# Reading a minibinder's interface with a rubrerythrin-domain protein

The target is a rubrerythrin diiron-binding domain-containing protein from Chloroflexota, possibly just one domain of it.

Target sequence: MEQKEAKKMVDILQTAIQMEVEGKEFYQQASRKSSNKLAKELFQRLANEEAEHQKKFEEIYEALKRGQDWPDVELPSEKAKKLKSIFAQATKELGNRFKVAESELEAIKTAMDMEIKTYDLYRSRSEQSTLPREKRFYEALAAEERGHHLALLDSYDYLTDPAGWFIMKEHRLDGV

The binder is a 64-residue minibinder, with this starting sequence: SLTPEQREDAEDFLELVIALIEALEKALADPEADGDTPEDVASFARLLANLRGSRIRTIARLAQ

A model of the two together, with the target as the first chain:
Amino acid sequence: MEQKEAKKMVDILQTAIQMEVEGKEFYQQASRKSSNKLAKELFQRLANEEAEHQKKFEEIYEALKRGQDWPDVELPSEKAKKLKSIFAQATKELGNRFKVAESELEAIKTAMDMEIKTYDLYRSRSEQSTLPREKRFYEALAAEERGHHLALLDSYDYLTDPAGWFIMKEHRLDGV
Amino acid sequence: SLTPEQREDAEDFLELVIALIEALEKALADPEADGDTPEDVASFARLLANLRGSRIRTIARLAQ
């Protein structure tokens, strides 16, 4: 591997680690500040997933620092069912689930912007990479960050218009 | 008939609808417990009626 390409690979890893740490901390803080239970659960779940990303990036970074090749890291699952269960759990705690603070909605919008930026970085690196393991890793992470963005958008739509949300979901089932 | 994926999607939607119906029924049975206003109660009742319709239609869809 050329020294210039190895340096670029490490530089991008350091950027990715910083973004994942910042994202994790944002989600942890947003969860603690949330009184709406759907928002709180969503943020906690996303914080945990950012922590898993941070761990994977750190593993890769340390391997490359020791002069090793990109390790064969377990790739994340692209299943969306776990986020669906967050909706079911949250709706059982109705008390204030139709009442959401403007600050919580703003946090969701900020999070969507963060997920787009992270997605763009990972997708761009996957397209530029000539190392198959690196390419596959960033492709998997980009797909997961897109899943995070879609989950945030879906939650925003639900919190702002739950009746409309259910109407739209039912229309999707009809396929008409 | 539904594909396995279409059936899974309809079952998942039905689960959410049932969960929210149960939560709304509980809230409407004792609106003062959570400090629900008359406006909240009217809104909950309207959503509940819509979801009961969604439940019936989704069950029918799964029966295909």

The site spans two stretches of the target. One runs from a helix carrying Ala88, Thr91 and Lys92 into a loop with Leu94, Arg97 and Phe98. The other is helical and includes Ala163, Phe166, Glu170 and Leu173. Throughout, residues numbered up to 64 are the binder's, and higher numbers are the target's.

All structures and binding changes here are computed, not measured.

## 1. D12P and L47R

The binder's Asp12, in helix 1, has no lasting target contact, while Leu47, in helix 2, rests against the target's Phe98 and Ala163. Does D12P with L47R help, hurt or make no difference?

Result: It hurts predicted binding. Arg47 still meets Phe98 and hydrogen-bonds to Tyr158, but loses Ala163, and Pro12 stays off the target. A charge in a greasy patch could be costly, as could a proline in a helix.

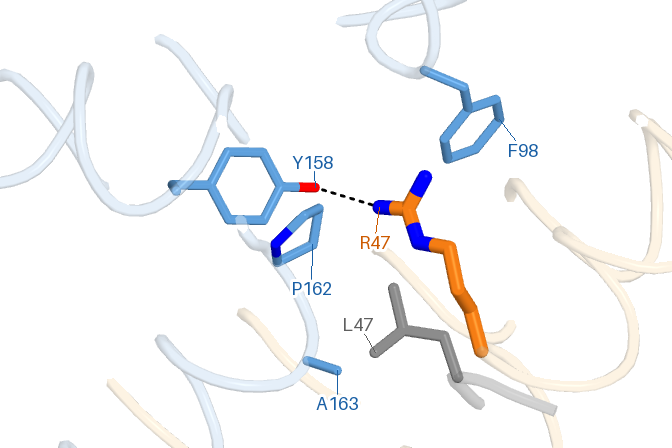
L47R, with the old side chain in gray, the new one in orange, and target residues Phe98, Tyr158, Pro162 and Ala163 in blue. Throughout, dashed lines are the polar contacts of just the one model drawn; the text goes by what most predictions agree on, which may be fewer bonds.

## 2. F13V

Phe13, in the binder's helix 1, lies across the target's Phe166, Lys169, Glu170 and Leu173. Does the F13V variant hold the target more tightly?

Result: Seemingly not; its modelled grip loosens. Val13 reaches only Phe166, and new contacts between the binder's loop and Arg97 do not compensate. Valine is hydrophobic, but probably too short to cover the same surface as the ring.

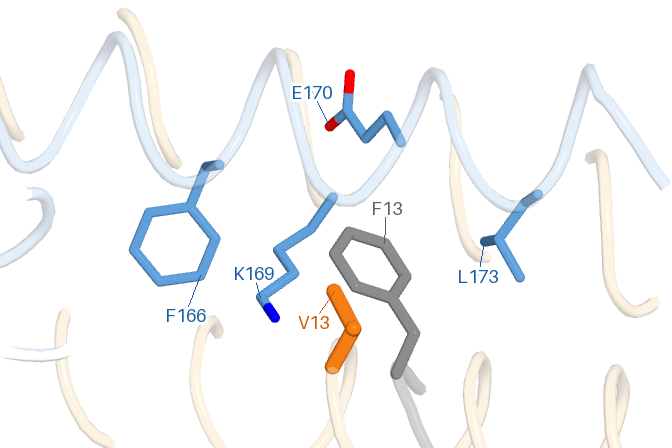
F13V beside the target's Phe166, Lys169, Glu170 and Leu173.

## 3. R57M

The binder's Arg57, in helix 2, forms a salt bridge with the target's Glu170. Should R57M go into an affinity-maturation round?

Result: No; it is predicted to undermine binding severely. The binder can no longer be placed reliably on the target. Methionine is long but uncharged, so losing the salt bridge is the likely cause.

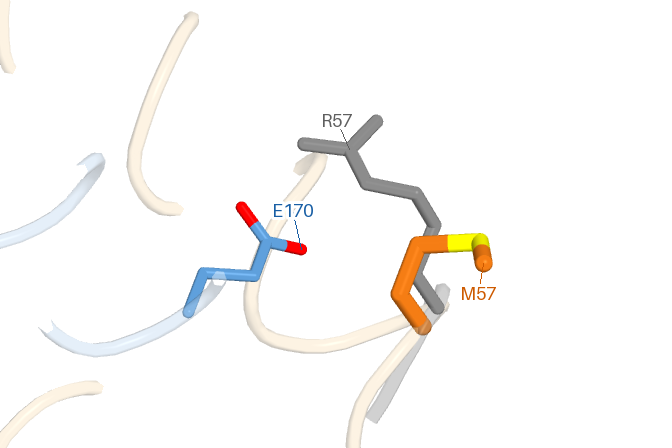
R57M and the target's Glu170.

## 4. L51I

Leu51, in the binder's helix 2, presses against the target's Phe166. In the model, does L51I tighten or loosen the complex?

Result: It loosens the modelled complex greatly, leaving no trustworthy bound arrangement. Isoleucine matches leucine in size but branches closer to the backbone, which suggests that shape matters here as well as hydrophobicity.

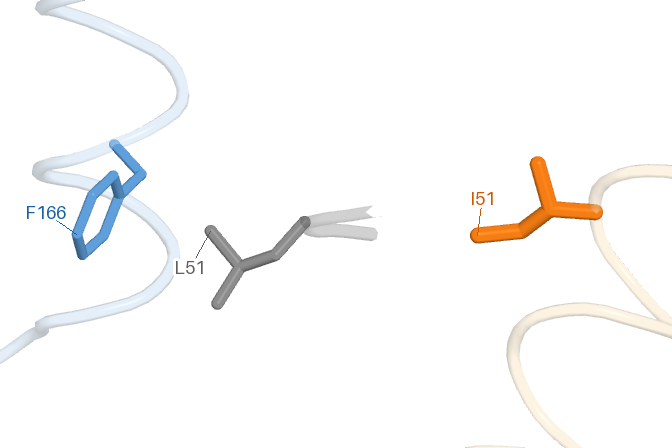
L51I near the target's Phe166, with the variant laid onto the earlier design's pose.

## 5. V17F

The binder's Val17 also touches the target's Phe166, from helix 1. Is V17F worth synthesizing for tighter binding?

Result: No, it is expected to bind far worse. The prediction settles on no convincing complex. A phenyl ring may simply overfill the space that valine occupies.

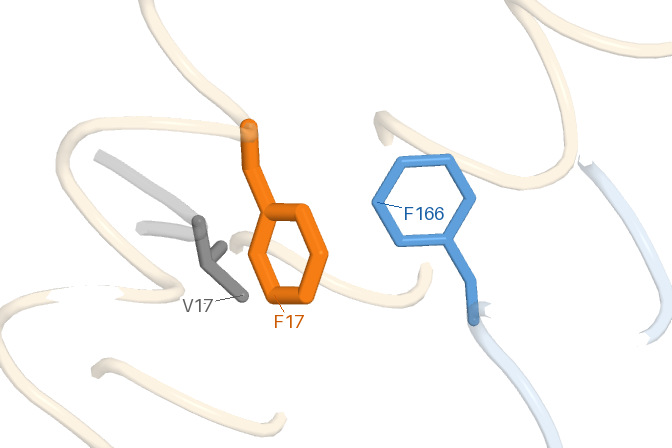
V17F next to the target's Phe166.

## 6. L51V

This mutation shortens the binder's Leu51, which contacts the target's Phe166. Is L51V helpful, harmful or neutral?

Result: Very harmful to predicted binding, with no dependable bound structure to inspect. Valine branches early, as isoleucine does, and both may lack leucine's fit against Phe166 or its comfort in a helix.

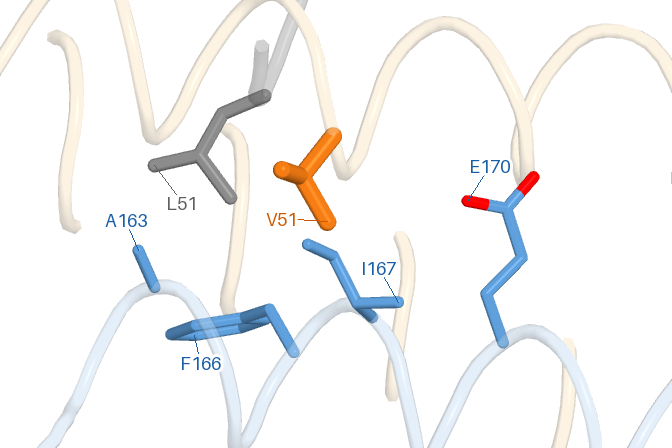
L51V overlaid on the earlier design's pose, with the target's Ala163, Phe166, Ile167 and Glu170.

## 7. D34E and D40E

Asp34, in the binder's loop, has no regular partner on the target, and Asp40, in helix 2, forms a salt bridge with Lys99. Does lengthening both with D34E and D40E give a firmer hold?

Result: Seemingly not; the predicted grip stays similar, and neither mutation is kept. Glu34 gains a salt bridge to Arg97, and Glu40 preserves the one to Lys99. Ion pairs often add little where water competes for them, which may apply here.

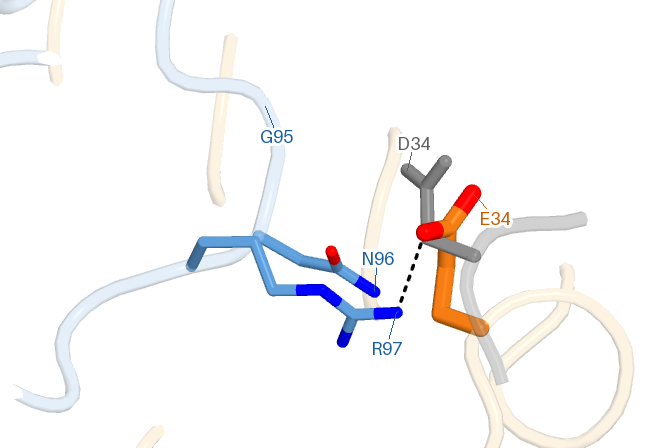
D34E with the target's Gly95, Asn96 and Arg97.

## 8. F13H and D36P

The binder's Phe13 covers the target's Phe166, Lys169, Glu170 and Leu173, whereas Asp36, in the loop, makes no consistent contact. Do F13H and D36P belong in affinity maturation?

Result: No; together they sharply weaken computed binding, and the binder's placement becomes uncertain. Histidine's smaller, more polar ring may suit the patch poorly, though proline could also distort the loop.

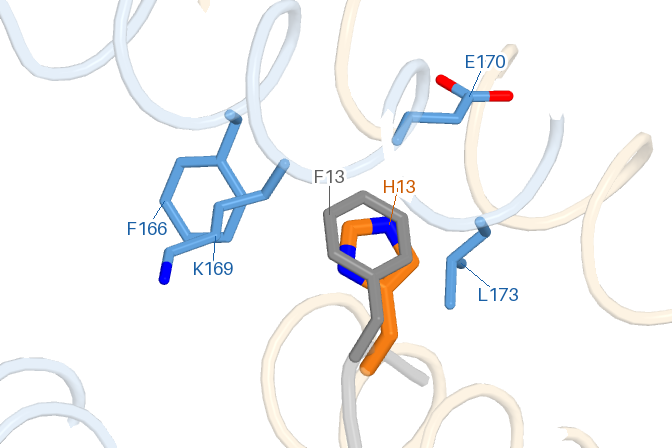
F13H among the target's Phe166, Lys169, Glu170 and Leu173.

## 9. F13N and A19Q

Both mutations put amides in the binder's helix 1, replacing Phe13 on the patch around the target's Phe166 and Ala19 against Lys92. Do F13N and A19Q tighten or loosen the complex?

Result: They loosen it in the model. Asn13 only grazes Phe166 and Lys169, and Gln19 merely brushes Thr91, Lys92 and Leu94. Losing the ring is a plausible cause, given F13V, but the two effects cannot be separated.

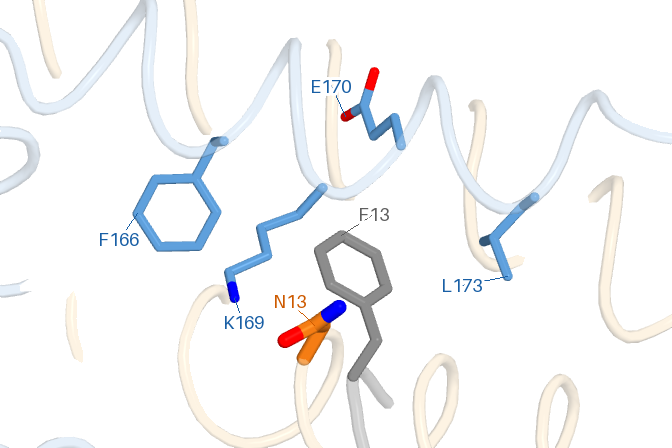
F13N facing the target's Phe166, Lys169, Glu170 and Leu173.

## 10. T58L

Thr58, late in the binder's helix 2, makes glancing contact with the target's Leu173. If tighter binding is the goal, is T58L worth making?

Result: No, it is predicted to bind worse. Leu58 touches Leu173 just as faintly, so the contacts do not explain the drop.

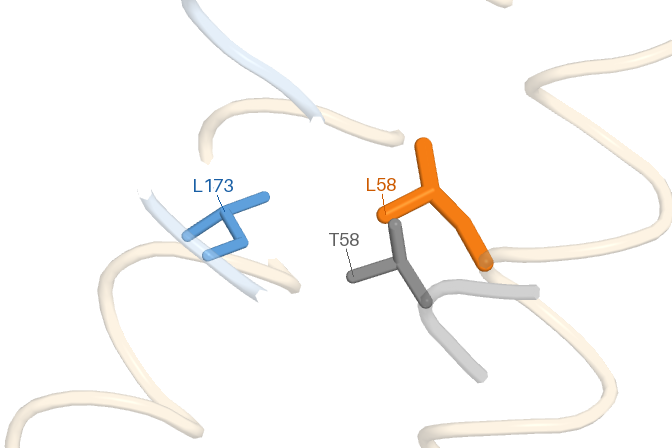
T58L and the target's Leu173.

## 11. F13N and S54N

The binder's Phe13 and Ser54 both meet the target's Glu170, the first as part of its broad packing and the second through a hydrogen bond from helix 2. How does F13N with S54N rate: helpful, harmful or neutral?

Result: Strongly harmful in the prediction, which yields no reliable docking. The variant removes the ring and may also disturb the hydrogen bond, though the share due to S54N is unknown.

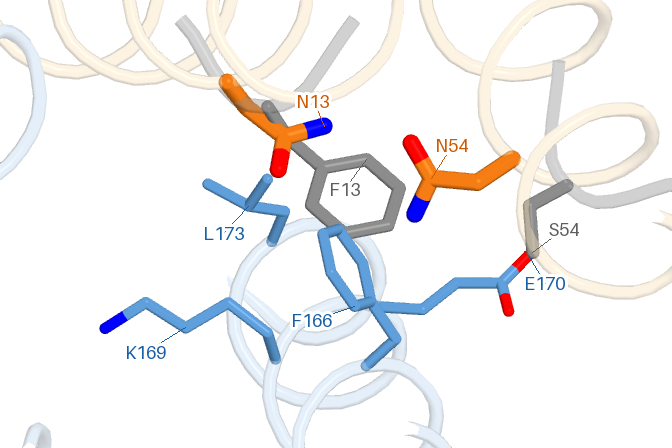
F13N and S54N with the target's Phe166, Lys169, Glu170 and Leu173.

## 12. A19N and D34N

The binder's Ala19 sits against the target's Lys92, and Asp34 has no stable contact. Does the variant with A19N and D34N hold on more tightly?

Result: Seemingly yes, and by a large predicted margin. It becomes the best design so far, and both mutations carry forward.

Asn19 hydrogen-bonds to Thr91 and the backbone of Ala88 while staying against Lys92. Asn34 leans on Arg97, which also forms a salt bridge with the binder's Asp36. Phe44 gains contact with Leu94, although the Leu24–Phe98 contact and Asp40–Lys99 bridge disappear. A short amide seems well matched to the polar groups near Thr91, and the loop may sit better too, but neither mutation is tested alone.

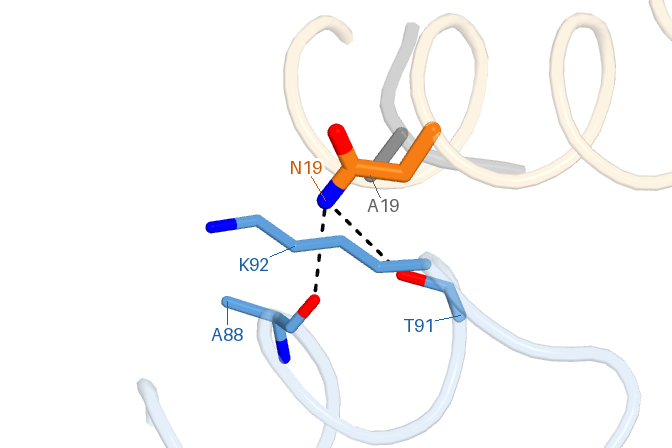
A19N beside the target's Ala88, Thr91 and Lys92.

## 13. E8Y and L16E

In helix 1 of the best design so far, Glu8 has no steady partner, while Leu16 nestles among the target's Phe87, Ala88, Trp165 and Phe166. Should E8Y and L16E enter affinity maturation?

Result: No; predicted binding falls steeply. Tyr8 skims Lys81, Glu16 trades the hydrophobic contacts for a salt bridge with Lys169, and Asn19 loses its hydrogen bond to Thr91. The likeliest problem is a charge where aromatic neighbours favor a nonpolar side chain.

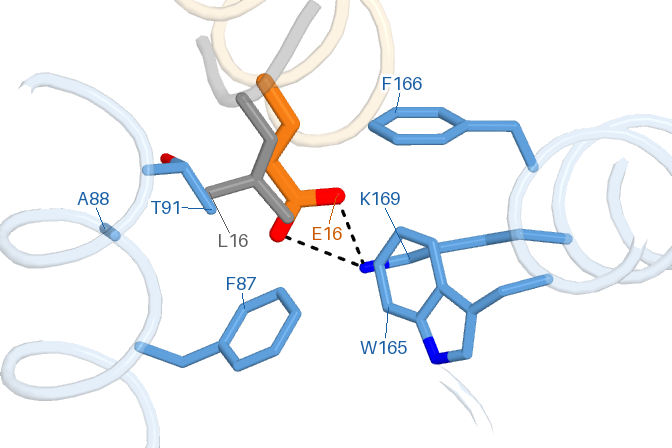
L16E with the target's Phe87, Ala88, Thr91, Trp165, Phe166 and Lys169.

## 14. D36E

The binder's Asp36 now lies against the target's Arg97 and forms a salt bridge with it. Does D36E make the modelled complex tighter or looser?

Result: Looser, by the computation. Glu36 loses Arg97 and only just reaches Asn96, while Asn34 also slips off Arg97. The charge is unchanged, so the extra length probably spoils the loop's fit.

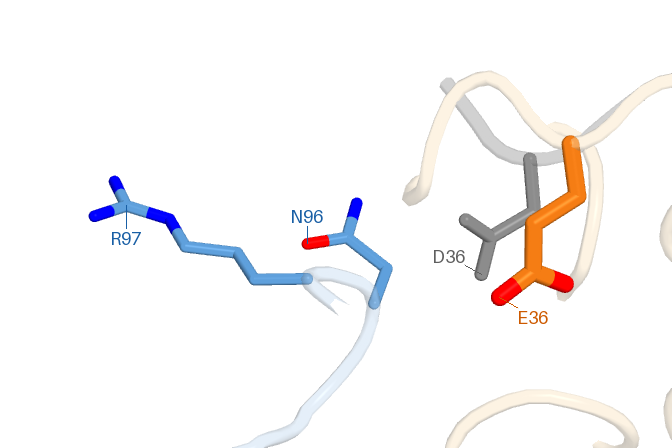
D36E near the target's Asn96 and Arg97.

## 15. F44K

Phe44, in the binder's helix 2, tucks against Leu94, Arg97 and Phe98 of the target's loop. Is F44K worth synthesizing to improve binding?

Result: No, weaker binding is expected. Lys44 keeps only Phe98, and Asn19 loses its hydrogen bonds to Ala88 and Thr91. Lysine lacks the ring's broad nonpolar face, and its charge may be unwelcome near Arg97.

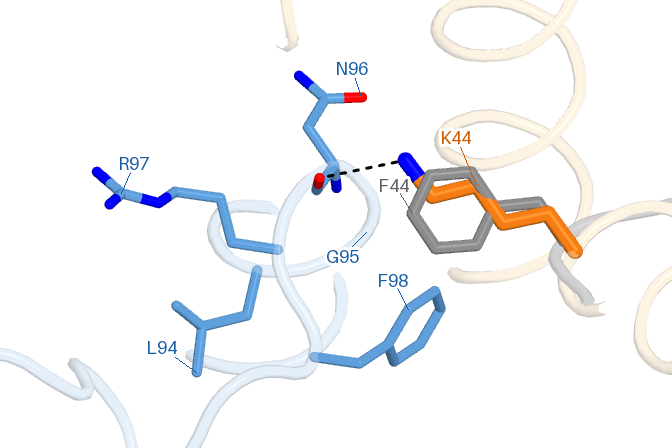
F44K alongside the target's Leu94, Gly95, Asn96, Arg97 and Phe98.

## 16. L47F

The binder's Leu47 still contacts the target's Phe98 and Ala163. Does L47F help, hurt or change nothing?

Result: It helps predicted binding, and this variant becomes the best design so far. Phe47 keeps leucine's partners and adds Pro162 and Phe166. Elsewhere, Leu24 regains Phe98 and Ala23 reaches Glu93. The ring appears to fill nonpolar space between the two stretches of the site, a role that charged arginine would suit less well.

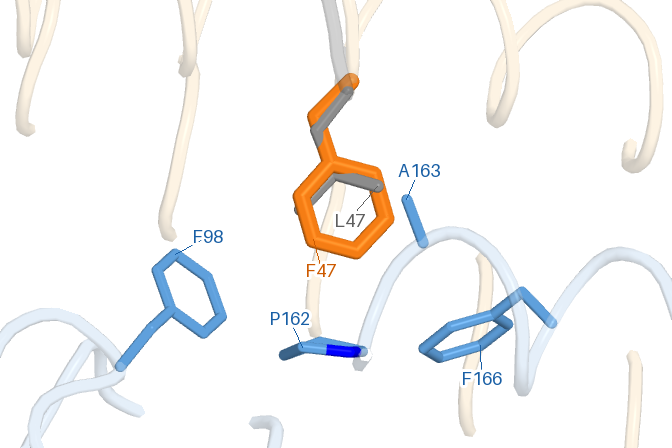
L47F among the target's Phe98, Pro162, Ala163 and Phe166.

## 17. L51F

One helical turn from Phe47, the binder's Leu51 rests on the target's Phe166. Does the L51F variant grip more tightly?

Result: Seemingly not; its predicted hold is far weaker. Phe51 still meets Phe166, but Ala23 loses Glu93, and Leu24 and Phe44 lose Leu94. The Asp40–Lys99 bridge returns without rescuing it. The extra bulk may shift the binder against the target's loop, again suggesting that this position needs leucine's shape.

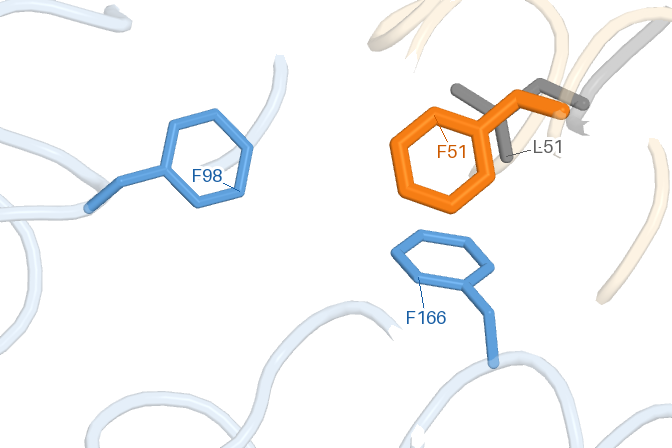
L51F with the target's Phe98 and Phe166.

## 18. S54Y and R57Y

The binder's Ser54 and Arg57 hold the target's Glu170 by a hydrogen bond and a salt bridge, respectively. Should S54Y and R57Y go forward to affinity maturation?

Result: No; they are predicted to damage binding badly, and no credible complex emerges. Tyrosine cannot replace arginine's charge and may be too bulky for serine's place.

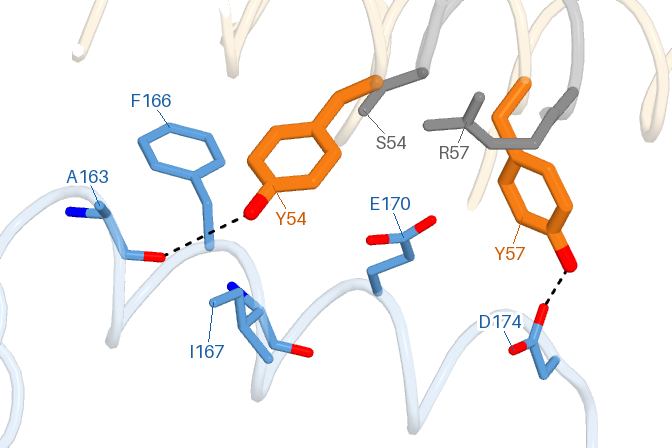
S54Y and R57Y near the target's Ala163, Phe166, Ile167, Glu170 and Asp174.

## What this target wants from a binder

The best design overall is variant 16, carrying A19N, D34N and L47F. It is predicted to bind far better than the start, and its interface is modelled with confidence.

Final sequence: SLTPEQREDAEDFLELVINLIEALEKALADPEANGDTPEDVASFARFLANLRGSRIRTIARLAQ

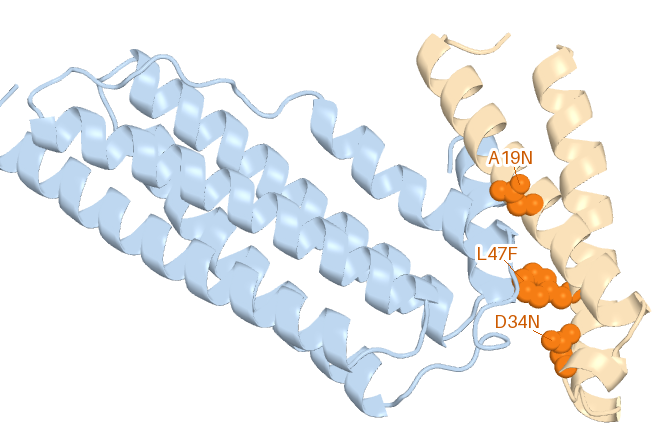
The whole final complex, with the target in pale blue, the binder in pale orange and the side chains that differ from the start as orange spheres.

The predictions favor a closely fitted hydrophobic core around the target's Phe166 and Phe98. On the binder, that means phenylalanine at positions 13, 44 and 47, leucine at 16 and 51, and a compact valine at 17, with the untested Leu20 alongside. More bulk pays only where there seems to be room: a ring improves predicted binding at 47 but sharply reduces it at 17 and 51.

Around that core, they favor polar side chains of suitable length. Ser54 and a positively charged Arg57 engage the target's Glu170, and a short, acidic Asp36 pairs with Arg97. Asn19 and Asn34, favored as a pair, meet Thr91 and Arg97.

They argue against smaller or more polar residues at 13, early-branching ones at 51, and losing the charge at 57. Charges at 16, 44 and 47 also look unfavorable, though only position 44 is tested alone. In these variants, a new salt bridge or hydrogen bond does not make up for giving up the core's nonpolar side chains.